# A minibinder against a gammaproteobacterial thioredoxin-like domain

The starting design was an 81-residue minibinder that rested two helices and a strand against a thioredoxin-like fold domain-containing protein from unclassified Gammaproteobacteria.

Target sequence: MHIRFVKKIKADGNPCRKCIEVEQRLKDAGLLSRIDQIVIADETDLQSEGMRLAREYKVETAPFFIVENDAGETMVYTIFLKFLKEVLQPELTQKHHVSS

Starting binder: QKELERLLRLNIKYYRFIMRAITAFEREGGKEPVRVRGPGGIEMMLDKEEINYLRKEKIKTKKRIKRLKKKLKKLKKKQNQ

Modelled complex:
């Protein structure tokens, strides 16, 4: 499983507030090491890797997570709670899910 | 079965978290992010988008709890007979 954490730098040069908060929460929980790659979406550079990923996956918000499983399937998470529940803490989600 | 009881406990804990989060958000006027303790003890700031996700999760989780309680009741009757 491979996890990319896409953070935004806004056009005014300031980091996205939610991105800072989400990263801090991952750090406080000891889960930041579960992130394989941090990718920057720089609004002043539309060719930055994070801006390209946002366009590719049609994501309009930040932060977001791109999760590739061992079968090569890719999932995109724009809601942090959903990412936590389904990816990082699956023990808390070991209930029957009808949709995968 | 012991697995059904474990799943029920997990879903009840999740439902309680959902209710705490929605209640806190509505108490603060329904606009500003709220701080709540999430699954696994992680404190979170939940904005309107995340609360809307939890409103959907509330419905799903309540249905799962109902189904799990039914299954356990059925198994309990079978074992007692």

All structures, and the effect of every swap, were predicted by computer rather than measured.

The binder's F17 (helix 1), M44 and L46 (strand 2), and Y53 and L54 (helix 2) gathered around target L81. Binder Y14 lay against target K85, while binder D47 and E57 formed salt bridges with target K18 and K85, respectively. Each mutant was made from the best design so far and compared with it; swaps are numbered along the binder.

## Strand 2 and the start of helix 2

M44Y+M45D was predicted to be neutral and was not kept. M44 had touched target R25, L81 and L84, but in a shifted pose the tyrosine retained only R25. D45 gained a backbone hydrogen bond to target K18 while placing a negative charge near target E21, where methionine had packed. Gains and losses may have cancelled.

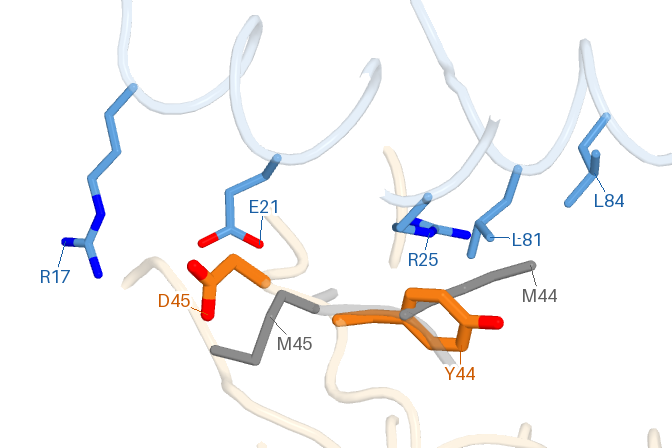
M44Y+M45D near target E21, R25, L81 and L84, with old side chains gray, new ones orange and target residues blue. In every panel, a dashed line is a polar contact in that particular model; the discussion ignores those that don't recur across predictions.

L46F+E49I ranked lower and had no reliable docked pose. L46 had lain against target L81, whereas E49 only grazed target K18 and I79. The ring may have fitted poorly, but the two swaps could not be separated.

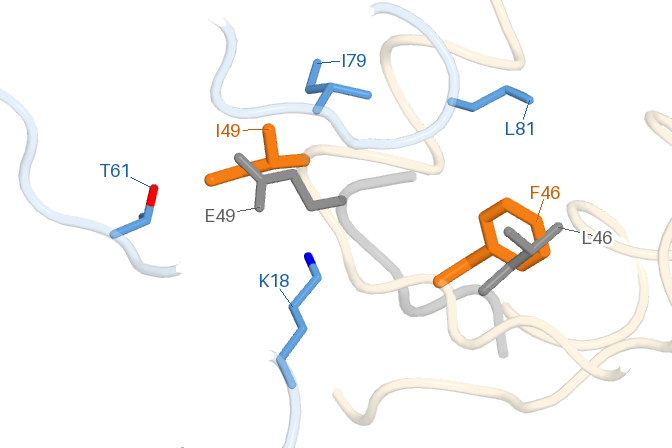
L46F+E49I with target K18, T61, I79 and L81.

M44Q+E50G was a predicted loss, again with uncertain docking. Glutamine made a hydrophobic contact with target L81 and L84 polar, and glycine could have loosened helix 2 near target I79 to L81. Either might have been responsible.

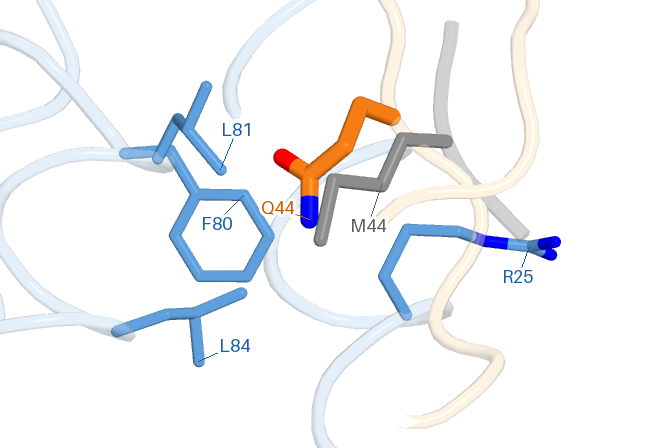
M44Q with target R25, F80, L81 and L84.

L7Q+E50Q ranked higher and became the best design so far. The pose shifted, and where E50 had only brushed the target, Q50 packed against target L81 and hydrogen-bonded to its backbone. An amide can both donate and accept hydrogen bonds without burying a charge, which may suit this spot. Q7 made no lasting contact, though this mutant alone could not apportion the gain.

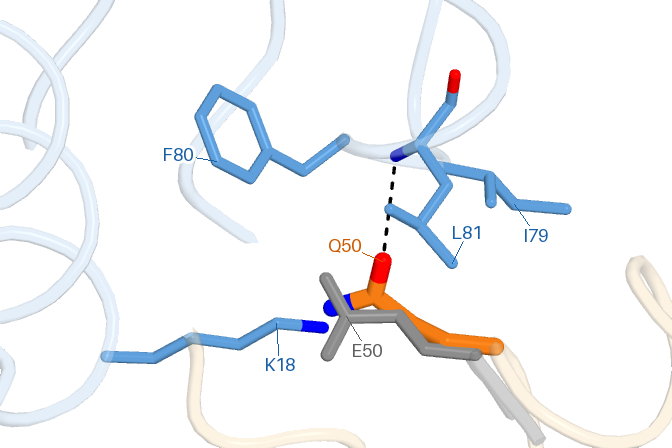
E50Q with target K18, I79, F80 and L81.

## The face over target L81 and K85

Y53D was predicted to be strongly deleterious. The tyrosine had spanned target I79, L81 and K82, and without it the binder could not be placed reliably. A short, charged aspartate probably could not cover that largely nonpolar surface.

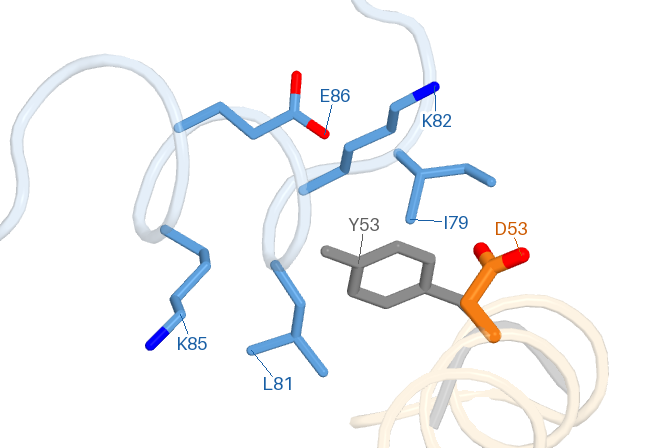
Y53D laid onto the earlier design's pose, with target I79, L81, K82, K85 and E86.

L46Q ranked far lower, leaving the docking uncertain. Glutamine is close to leucine in size, so the likely problem was a polar amide in place of hydrocarbon against target L81.

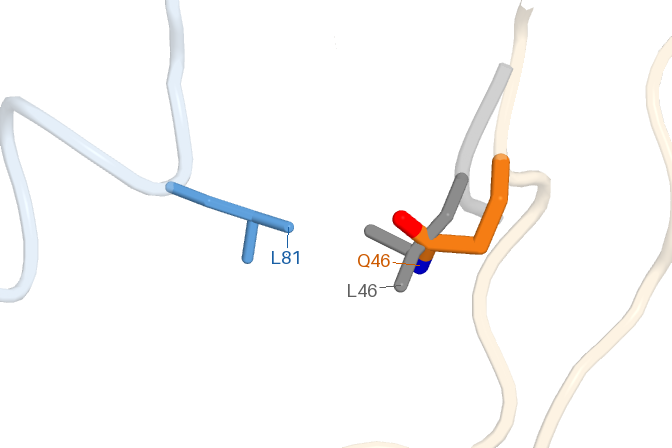
L46Q beside target L81.

Y14K was expected to be a much weaker binder, and no dependable pose emerged. The ring had rested against target K85. Lysine presumably gave up that packing and brought two positive charges together.

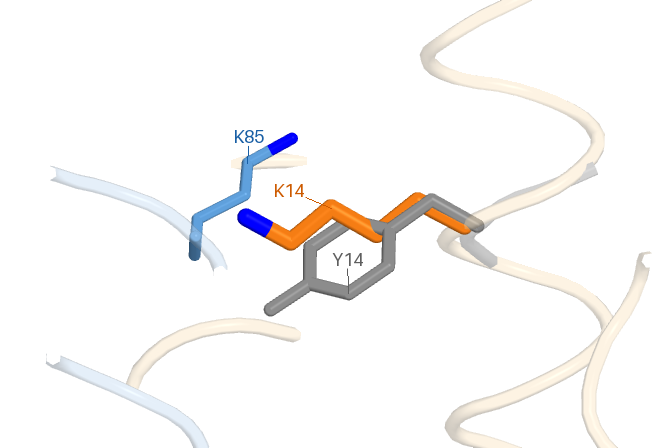
Y14K laid onto the earlier design's pose, beside target K85.

## From target T78 to the helix bearing R25

G38M+E49R was a predicted gain, and both swaps were carried forward. E49 had by now formed a salt bridge with target K18. Arginine instead hydrogen-bonded to the side chain and backbone of target T78, still packing on I79; its reach and multiple donors may suit that loop. M38 only skimmed target L81. As the pose moved, binder M44 gained target F80, while binder I42 left target L84 and P90. Neither swap was tested alone.

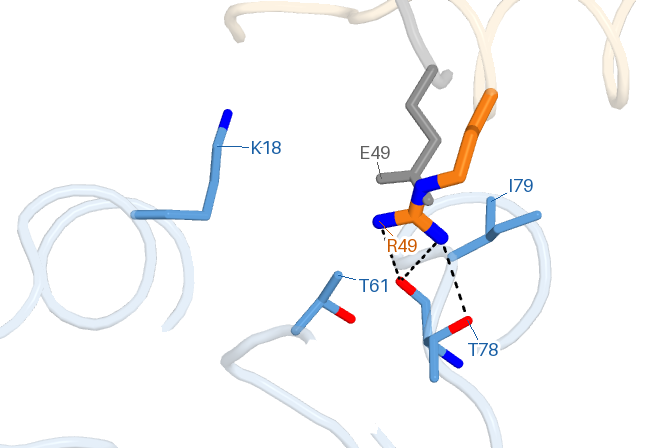
E49R with target K18, T61, T78 and I79.

E3L+Y14Q ranked worse. In a shifted pose, L3 reached target V98, and Q14 hydrogen-bonded to target K85 where tyrosine had packed. Together with Y14K, this suggested that a polar contact was a poor substitute for the ring, although E3L may have contributed.

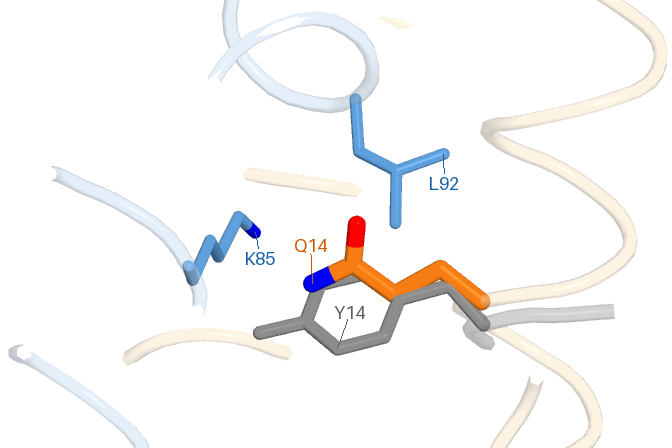
Y14Q with target K85 and L92.

I42G ranked far higher and became the best design so far. Isoleucine had packed against target R25 and D28, while glycine hardly met R25 at all. The binder resettled, however, and its M38 now packed on R25. Removing a side chain may have let the strands sit more favorably against this target helix.

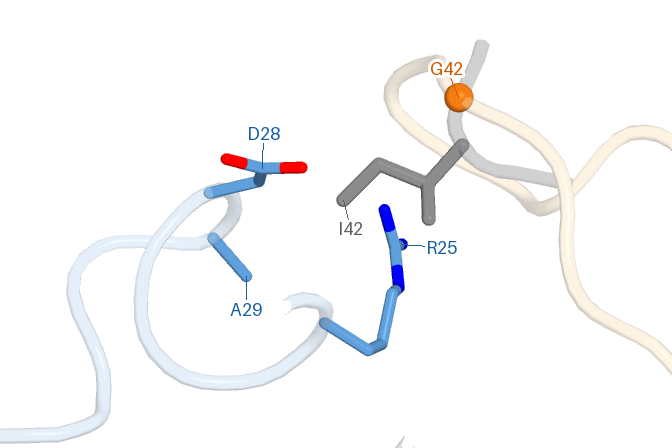
I42G with target R25, D28 and A29.

## The binder's helices and the rim of the interface

L10F was predicted to be neutral and was not kept. The ring reached target L92, where leucine had made no stable contact, but this peripheral packing apparently added little.

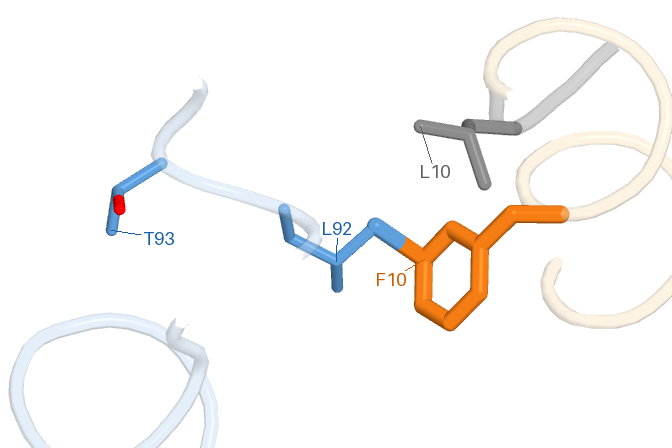
L10F with target L92 and T93.

E57W was a large predicted loss. Tryptophan packed against target K85 but could not replace glutamate's salt bridge. Binder Y14 also lost K85, and binder Y53 traded target I79 for K85 and E86. The bulky ring probably disturbed its neighbors as well as removing a complementary charge.

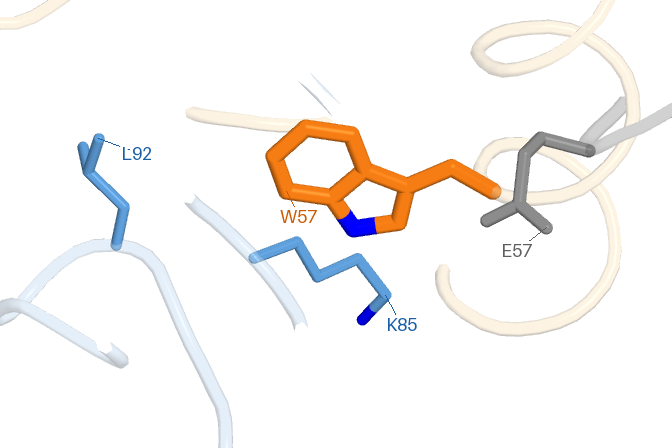
E57W with target K85 and L92.

G41W+Y53D ranked far worse, with no trustworthy pose. G41 had made a backbone hydrogen bond to target R25, which tryptophan might have crowded. Because Y53D alone had already been strongly deleterious in prediction, little could be concluded about G41W.

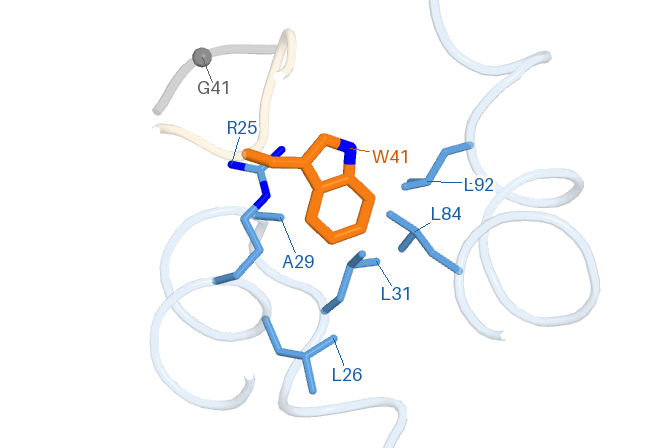
G41W laid onto the earlier design's pose, with target R25, L26, A29, L31, L84 and L92.

Q7L left the ranking essentially unchanged, so Q7 stayed. The restored leucine touched target H96, and binder R6 and R64 gained polar contacts with target E91 and L92, to no evident benefit. This suggested that E50Q had supplied the earlier gain, though the background had since changed.

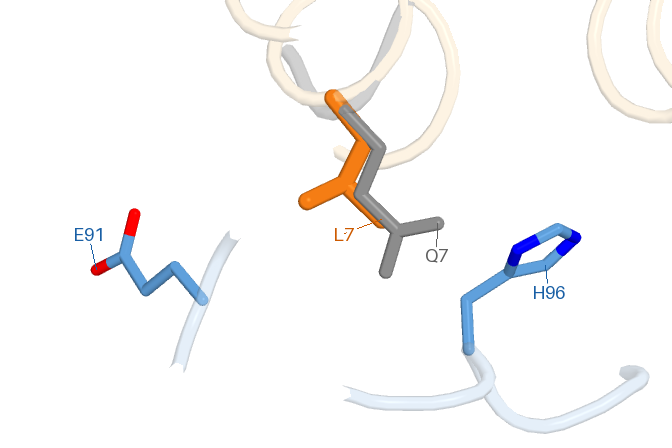
Q7L with target E91 and H96, the old binder laid onto the new pose.

## Strand 2 and helix 2 over target R25 and L81

G42F+Q50E was expected to be a much weaker binder. F42 packed against target R25, and binder M38 lost that contact as the pose shifted. E50 formed a salt bridge with target K18 and packed on I79 and L81, but lacked glutamine's hydrogen bond to the L81 backbone. Both swaps undid features of earlier gains, so their shares were unclear.

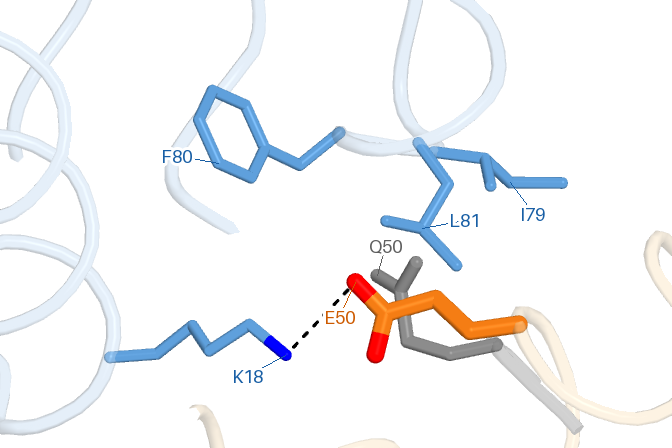
Q50E with target K18, I79, F80 and L81.

L54Y ranked far lower and could not be docked with confidence. Leucine had packed against target L81, and the longer, rigid tyrosine probably did not fit that crowded space.

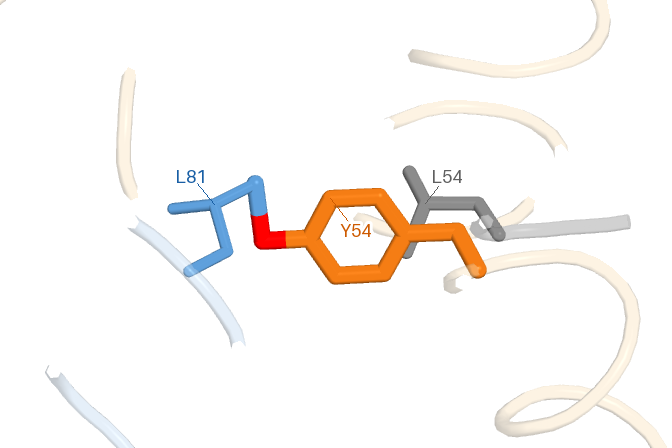
L54Y beside target L81.

L46R+E57P was predicted to be strongly deleterious, with the pose again unresolved. Arginine put a charge where leucine had met target L81. Proline removed the salt bridge to target K85 and may have bent helix 2. Either could have sufficed.

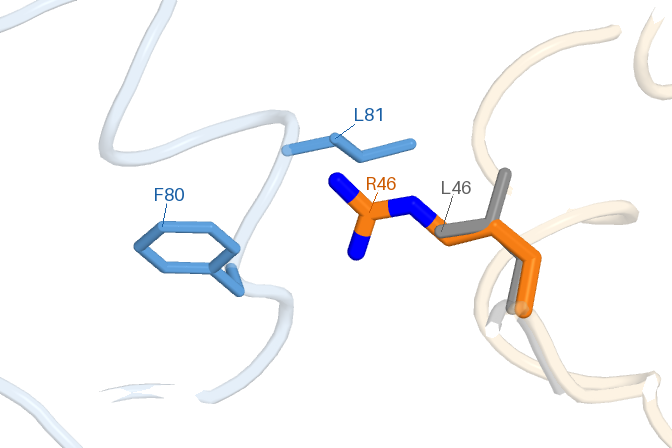
L46R laid onto the earlier design's pose, with target F80 and L81.

## What this target wants from a binder

The best design overall carried L7Q+G38M+I42G+E49R+E50Q. It ranked far above the start, and its interface was confidently predicted.

Final binder: QKELERQLRLNIKYYRFIMRAITAFEREGGKEPVRVRMPGGGEMMLDKRQINYLRKEKIKTKKRIKRLKKKLKKLKKKQNQ

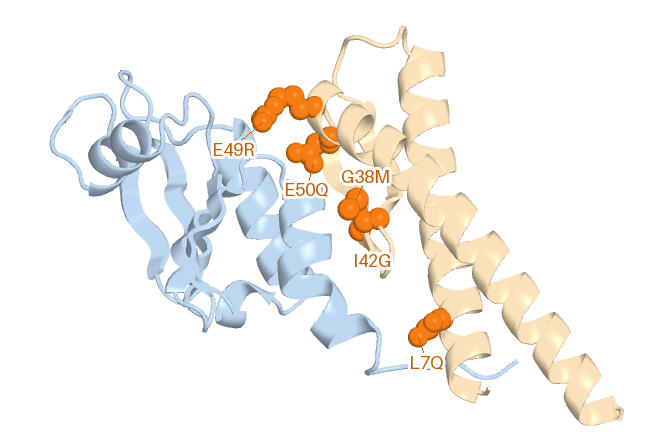
The whole final complex, with the target pale blue, the binder pale orange and side chains that differ from the start as orange spheres.

The predictions favored a close hydrophobic fit around target L81, with leucines at binder positions 46 and 54 and tyrosine at 53, which also covered target I79 and K82. Target K85 was best met by binder Y14's ring and E57's negative charge.

Beside this core, the favored designs had hydrogen-bonding side chains: glutamine at binder position 50 for the target L81 backbone, and arginine at 49 for target T78, although R49 arrived together with M38. At target R25 the predictions favored glycine at binder position 42, with M38 and M44 packing and the backbones of P39 and G41 hydrogen-bonding. Binder D47 kept its salt bridge to target K18 but was never varied.

The predictions argued against polar or charged replacements at binder positions 14, 46 and 53, and against bulky side chains at 42, 54 and 57. Extra contacts at the rim, from binder positions 7 and 10, brought no predicted gain.